User: The target is phosphoglycerate mutase, a glycolytic enzyme, from Clupeocephala.

Target sequence: MTAVHRLVIVRHGESAWNQENRFCGWFDADLSEKGVEEAKRGAQAIKEAGLKFDVCYTSVLKRAIQTLWTIMEITDQMWLPVIRTWRLNERHYGGLTGLNKAETAEKHGEEQVKIWRRSFDIPPPPMDKDHPYHKIISESRRYKDLKPGELPTCESLKDTIARALPFWNEVIAPQIKAGKNVIIAAHGNSLQGHGGCGCPGKSQEVSQPWRLHEEAENDFSSPNSSRFSSYFIPDWGNG

Starting minibinder: MSKKKKLRLKKGNLEIEVPVKNPQKVIFEILDTEDPNAPVKIEISEDGSVILNPISKGQLDELGEIIFEMIYFLDSLN

Computed backbone of the complex, before any changes:
């Protein structure tokens, strides 16, 4: 009999800075009241599915930690081990940290903002030492043990993935291979606001790091009737 | 008349379709199997509900890159 192990990834609820459409990054913003309710809905769905875990992973940012705590409390699993790591932090937005969309466009121009928001491998400008949030972020005790070069002043999406992957490879994946059920409270969606009524943004002009190979290097597509409808995203460039 | 776009992500033997809006919650079921032809199914809820997806243990290395691409990159699409 094939054993089934579960990996659950939950994105944190809305933060106060998400609500204000501000780049959050490594700033340790609180969940908004709406964000708390989103975390409770996610927790209720996990409870109703009867999901049990062996270990929890999250970032060192409290909006993700608080989301995980809400899930653990509602599912009556608060005794589980929780491992926190900077490697799961949200993307570091560098000098954009704290700016909202209008302030960013005013300071840097709309074209440049599109490049930073949408490019895979182009980072925002670095956070300078006199940036309003530099001290509270970069000198935080939670990062005291990072090696030289590990504490970023900005990150592209490529950089973010690159610092997250060692934790997956060295910690999370081995736990799953050992038969553990895993939950990760993660980051993402920091500037999309709440989902409005049903009109997603267009994605066709977004720079992407790799092309989806829909005709596939493997042939896993067939026997299961639960496939969902899709629209093809145009070629994103580099192979 | 909404057209819902989805992004198809693939790395190695893994393939997923995600809505353009980053989901609140993604669930993967990991199968303890060595069968290279075992079906891979990933289910992602548009409203953040529970999603069940069978993944073989042999695909775990590729899964990490897809997961972080999904988490961090889809965030940037809007």
């Amino acid at each position: 009999m094939t054993a089934v192990h579960r990996l659950v990834i939950v994105r944190h609820g809305e933060s106060a800075w998400n609500q204000e459409n501000r780049f959050c990054g490594w700033f340790d913003a609180d969940l908004s009241e709406k964000g708390v309710e989103e975390a409770k809905r996610g927790a209720q769905a996990i409870k109703e599915a009867g999901l049990k875990f062996d270990v929890c992973y999250t970032s060192v940012l409290k909006r993700a930690i608080q989301t995980l705590w809400t899930i653990m409390e509602i599912t009556d699993q608060m005794w589980l081990p929780v491992i926190r790591t900077w490697r799961l932090n949200e993307r570091h937005y560098g000098g954009l940290t704290g700016l909202n969309k209008a302030e960013t466009a005013e300071k840097h121009g709309e074209e440049q903002v599109k490049i930073w928001r949408r490019s895979f491998d182009i980072p925002p400008p670095p956070m300078d030492k006199d940036h309003p949030y530099h001290k509270i972020i970069s000198e935080s005790r939670r990062y005291k043990d990072l090696k030289p070069g590990e504490l970023p002043t900005c990150e592209s999406l490529k950089d973010t993935i690159a610092r997250a992957l060692p934790f997956w490879n060295e910690v999370i994946a081995p736990q799953i291979k050992a038969g553990k059920n895993v939950i990760i409270a993660a980051h993402g969606n920091s500037l999309q606001g709440h989902g409005g009524c049903g009109c997603p943004g267009k994605s066709q002009e977004v720079s992407q790091p790799w092309r989806l190979h829909e005709e596939a290097e493997n042939d896993f597509s067939s026997p299961n009737s639960s496939r969902f409808s899709s629209y093809f995203i145009p070629d994103w460039g580099n192979g | 008349m909404s057209k819902k776009k989805k992004l198809r992500l693939k790395k190695g033997n893994l393939e997923i379709e995600v809505p353009v809006k980053n989901p609140q919650k993604v669930i993967f079921e990991i199968l303890d199997t060595e069968d290279p032809n075992a079906p891979v199914k990933i289910e992602i809820s548009e409203d953040g509900s529970v999603i069940l997806n069978p993944i073989s243990k042999g695909q775990l290395d590729e899964l990490g890159e897809i997961i972080f691409e999904m988490i961090y990159f889809l965030d940037s699409l809007n």

Where does the binder sit?

Expert: Its third strand pairs with the target strand running from His5 to Arg11, while its helix lies against target residues including Leu157, Trp168 and Lys177. All structures and binding outcomes here are computed rather than measured.

User: Does the binder replacement Ile44Glu damage the interface?

Expert: No, it is predicted to benefit binding, and this design becomes the current lead. Neither side chain at this fourth-strand position keeps a steady contact with the target. The binder shifts as a charge replaces a hydrophobic group, but the contacts don't explain the gain.

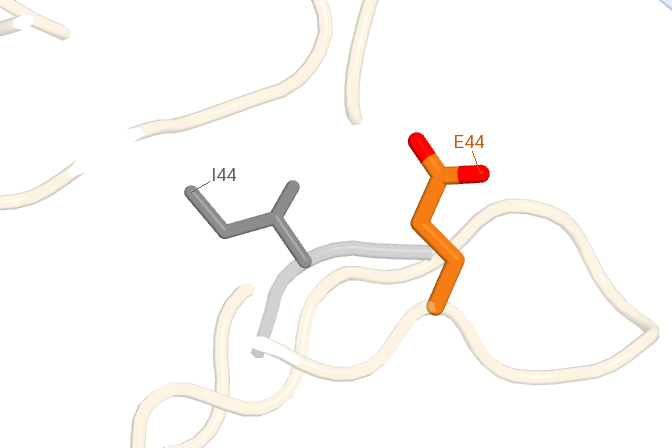
Ile44Glu, with the old binder laid onto the new pose, shows the old side chain in gray and the new in orange, with no target residue (otherwise blue) close enough to draw. The close-ups each come from a single predicted structure, whose polar contacts are dashed; the discussion ignores those that don't recur across predictions.

User: Does the Arg8Lys design outperform the current lead?

Expert: No, they are predicted to perform alike, so Arg8 stays. Both positively charged side chains only graze target Arg211 from the first strand. Binder Asn78 gains packing against target Asn189, without evident benefit.

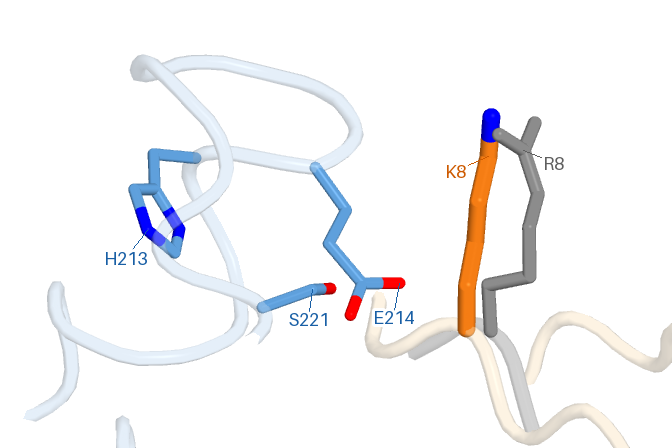
Arg8Lys is shown with target His213, Glu214 and Ser221.

User: Would Lys21Thr strengthen the binder's grip?

Expert: No, modelled binding stays roughly where it was, and the lead stands. This loop position has no lasting target contact with either residue, which may be why its charge seems dispensable.

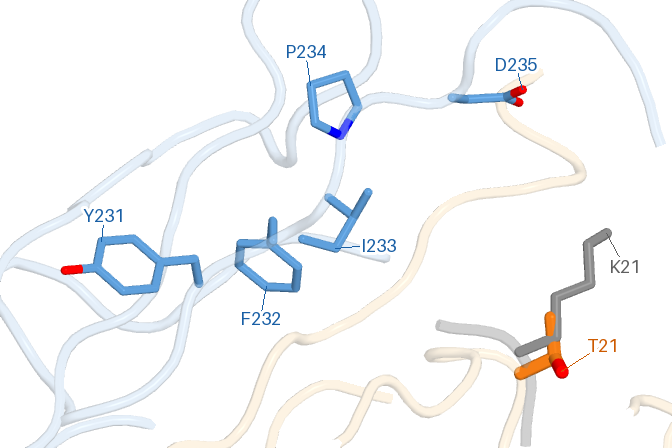
Lys21Thr appears beside the target stretch from Tyr231 to Asp235.

User: Can you tell me whether Ser76Tyr harms the interface?

Expert: Binding is expected to hold without improving, so Ser76 stays. In the helix, serine rests against target Leu157, whereas the larger tyrosine meets target Arg118. Binder Glu29 also loses its packing on target Val4.

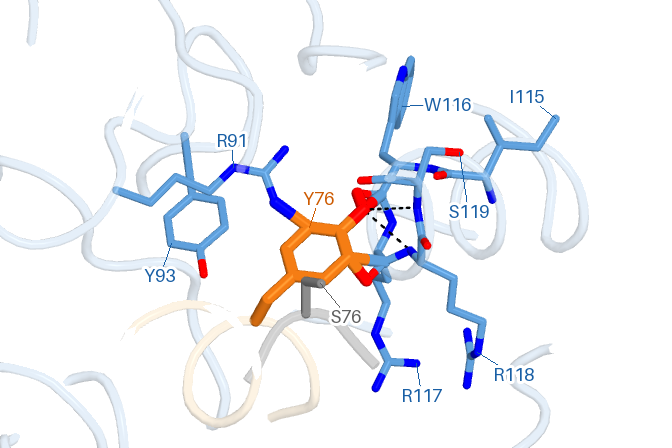
Ser76Tyr is shown with target residues including Tyr93, Arg117 and Arg118.

User: Does the Lys6Ile design bind better than the lead?

Expert: No, the predictions are similar, and it is set aside. Lysine in the first strand has no steady partner, while isoleucine brushes target Phe220 and Phe228. Even new packing of binder Ile42 and Glu44 on target Tyr231 brings no clear advantage.

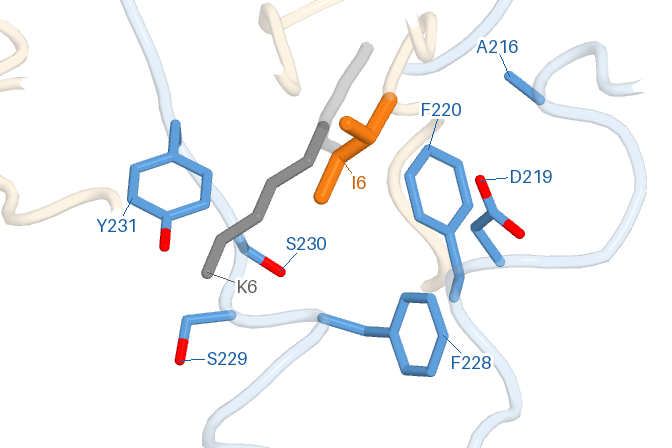
Lys6Ile appears near target Phe220, Phe228 and Tyr231.

User: Would Asn22Tyr tighten the grip?

Expert: No, computed binding is about the same, so Asn22 remains. This loop asparagine hydrogen-bonds to target Arg11 and Ser190 and lies against Ser190 and Pro234. Tyrosine simply leans on Arg11, perhaps making up for the lost bonds with its broad ring.

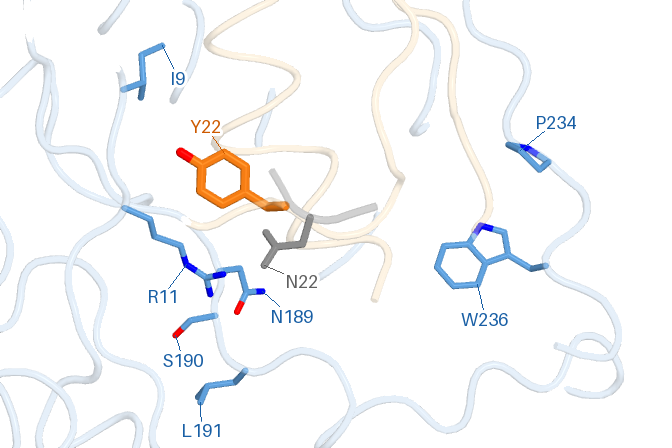
Asn22Tyr is drawn with target Arg11, Ser190 and Pro234.

User: Does Lys6Glu hurt the interface?

Expert: No, predicted binding holds level, and the lead is unchanged. Previously unengaged, position 6 gains a backbone hydrogen bond to target Trp210, and binder Glu69 forms a salt bridge with target Arg227. Positive, hydrophobic and negative side chains all seem tolerated at position 6.

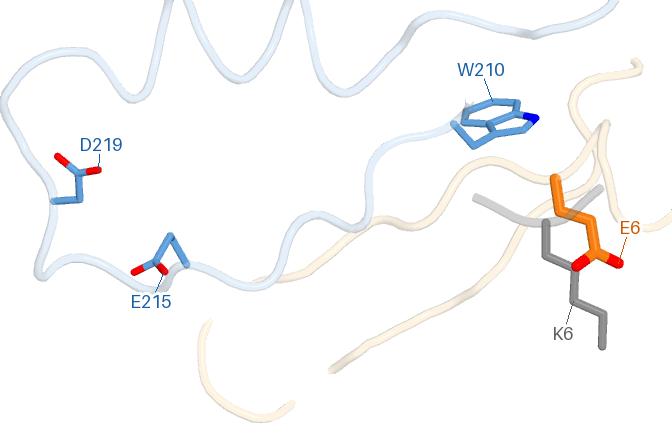
Lys6Glu is shown with target Trp210, Glu215 and Asp219.

User: Does the Ile66Glu design outperform the current lead?

Expert: No, it is predicted to underperform and is dropped. Neither residue at this helix position steadily touches the target, but binder Leu63 loses contact with target Trp168, and binder Ile67 with target Ile9. The added charge may unsettle this neighbouring hydrophobic packing.

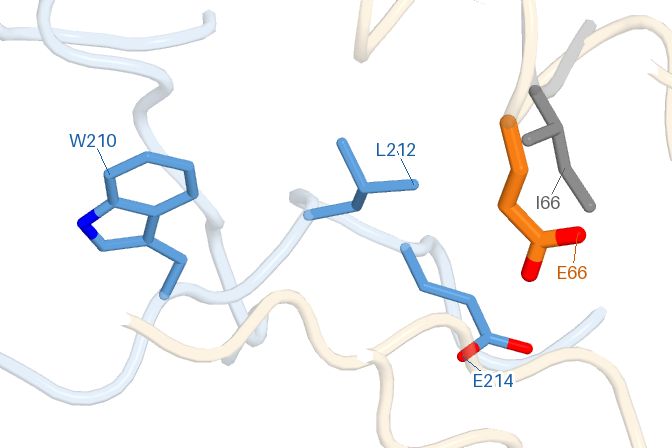
Ile66Glu appears with target Trp210, Leu212 and Glu214.

User: Would Leu9Met strengthen binding?

Expert: No, expected binding hardly moves, so Leu9 stays. Leucine in the first strand skims target Trp210, and flexible methionine settles more fully against it. Binder Asp75 also gains a hydrogen bond to target Tyr93, so added contacts need not mean a better design.

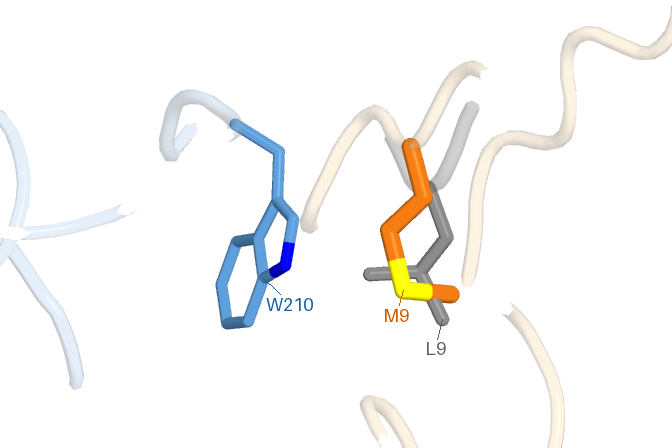
Leu9Met is shown with target Trp210, the old binder laid onto the new pose.

User: Do Lys25Ile and Glu62Asp together damage the interface?

Expert: No, predicted binding improves greatly, making this the current lead. In the third strand, Lys25 lies against target Val8, Val10 and Ile46, while Ile25 meets Val10, Gly42 and Ile46. A branched, strand-friendly hydrophobic residue plausibly suits that nonpolar patch better than a charged one. Helix position 62 has no steady contact before or after, but neither replacement is tested alone, so the credit belongs to the pair.

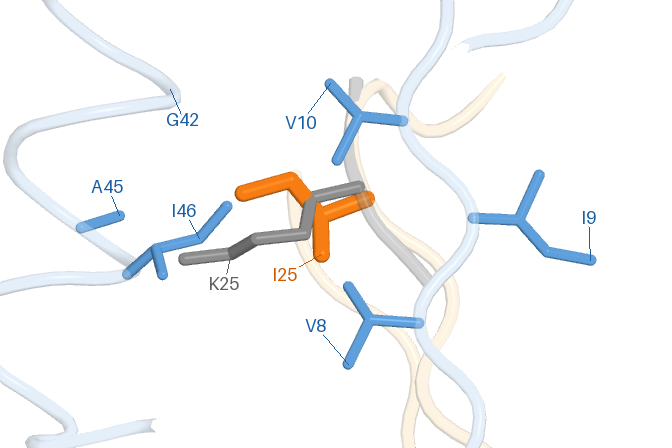
Lys25Ile is drawn with target Val8, Val10, Gly42 and Ile46.

User: Does the Phe28Leu design beat this lead?

Expert: No, it binds less well in the prediction, so Phe28 stays. Both third-strand residues keep the backbone hydrogen bond and packing with target Leu7, but leucine no longer reaches Ile9. Binder Ile27 and Ile30 also lose contact with target Arg6. The larger ring may seat the strand better.

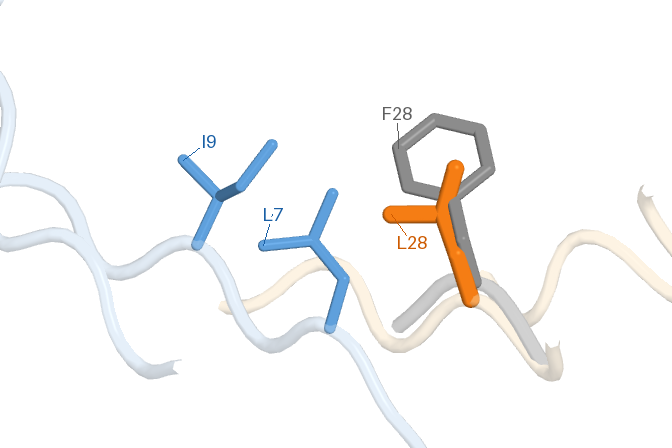
Phe28Leu appears beside target Leu7 and Ile9.

User: Would Pro54Val strengthen the grip?

Expert: Yes, modelled binding strengthens, and this becomes the current lead. Proline in the fifth strand touches target Trp236, while valine has no steady contact in this design. As the binder shifts, its Val50 takes up Trp236 and its Asp32 meets target Thr2, though some packing on target Arg6 and Ile9 is lost. Valine may help by suiting a strand better than proline does.

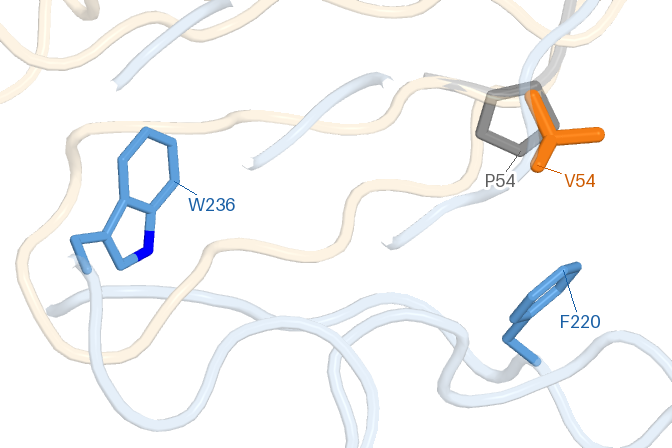
Pro54Val is shown with target Phe220 and Trp236.

User: Does Tyr72Gln damage the interface?

Expert: Yes, binding is predicted to suffer, so Tyr72 is kept. From the helix, tyrosine hydrogen-bonds to the backbone of target Leu88 and Asn89 and rests against Glu90 and Thr160. Glutamine only contacts target Leu157, probably lacking the ring's reach and bulk. New contacts from binder Lys4 to target Glu215 and Glu217 do not compensate.

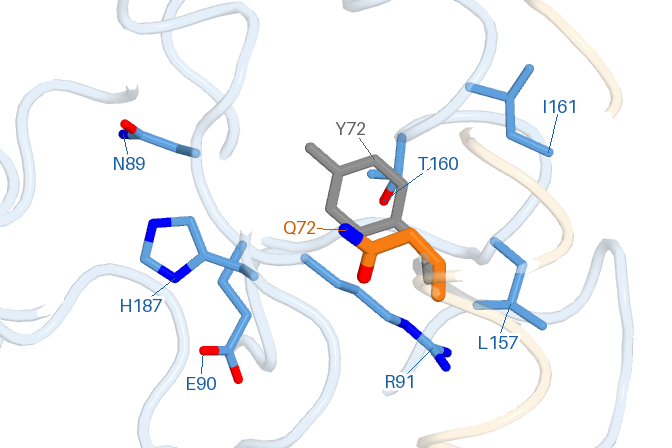
Tyr72Gln is drawn with target Asn89, Glu90, Leu157 and Thr160.

User: Does the Glu17Ser design outperform the lead?

Expert: No, their computed binding is alike, and Glu17 remains. This second-strand position touches target Phe228 in the starting design, but has no steady partner in the lead or with serine.

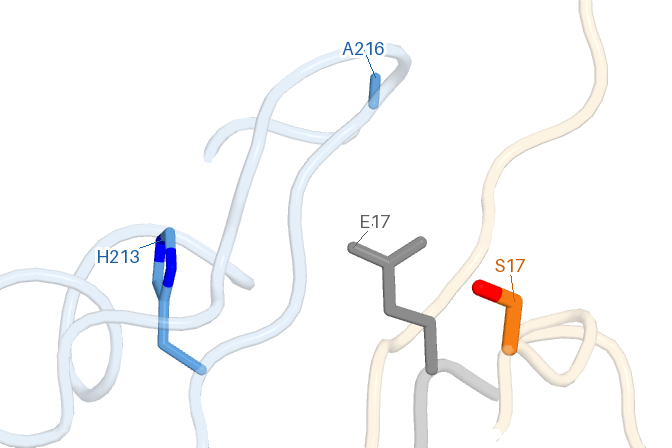
Glu17Ser appears with target His213 and Ala216.

User: Would Thr33Asp give a firmer hold?

Expert: No, predicted binding stays about level, and the lead stands. Neither loop residue engages the target steadily. Binder Lys4 and Lys6 gain backbone hydrogen bonds with target Glu215 and His213, while binder Asp32 loses its contact with target Thr2.

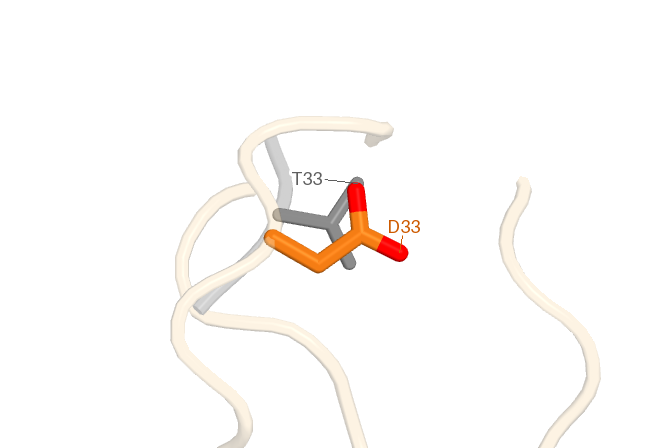
Thr33Asp is shown with no target residue close enough to draw.

User: Is Ile51Val harmful to the interface?

Expert: No, binding is expected to stay much the same, so Ile51 remains. Isoleucine in the fifth strand has no stable contact, and the smaller valine just grazes target Phe228, while binder Val50 loses its packing on target Trp236.

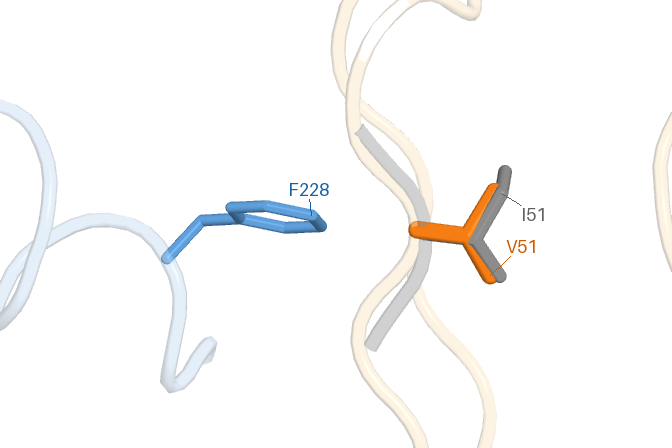
Ile51Val appears beside target Phe228.

User: Does the Asn53Tyr design outperform the current lead?

Expert: Yes, it is predicted to bind better and takes the lead. Neither fifth-strand residue holds a target contact, so the cause is unclear. The binder shifts and its Asp32 regains a backbone hydrogen bond with target Ala3, suggesting an indirect effect.

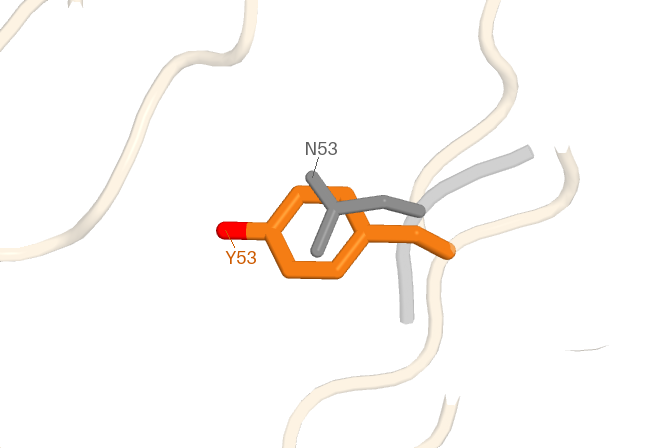
Asn53Tyr is shown with no target residue within drawing range.

User: Which design is best overall?

Expert: The one carrying Lys25Ile, Ile44Glu, Asn53Tyr, Pro54Val and Glu62Asp. It is predicted to bind far better than the start, with a confidently modelled interface.

Final sequence: MSKKKKLRLKKGNLEIEVPVKNPQIVIFEILDTEDPNAPVKIEESEDGSVILYVISKGQLDDLGEIIFEMIYFLDSLN

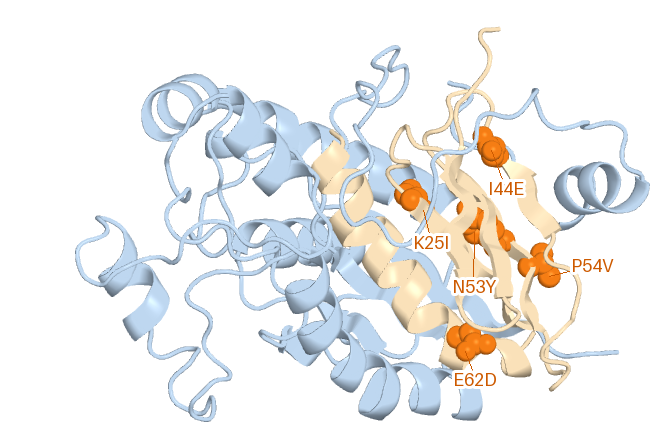
The whole final complex shows the target in pale blue, the binder in pale orange and side chains that differ from the start as orange spheres.

User: What does this target want from a binder?

Expert: The predictions favor a strand paired with the target's first strand through the backbones of binder residues 24, 26, 28, 30 and 32. Along it, they favor hydrophobic side chains: Ile25, introduced alongside Asp62, against target Val10 and Ile46, and phenylalanine over leucine at 28.

In the binder's helix, they favor Tyr72, whose ring packs while its hydroxyl reaches the target backbone. Binder Leu63, Ile67 and Phe68 cover target Trp168, and binder Glu29 and Asp61 form salt bridges with target Arg6 and Lys177, though none of these is tested by replacement. Glu44, Tyr53 and Val54 are also favored, possibly for how they seat the binder, with Val54 ending up against target Phe228.

The predictions argue against glutamate at binder position 66 and against trading the rings at 28 and 72 for leucine and glutamine. Extra contacts at positions 6 and 9 bring little predicted benefit.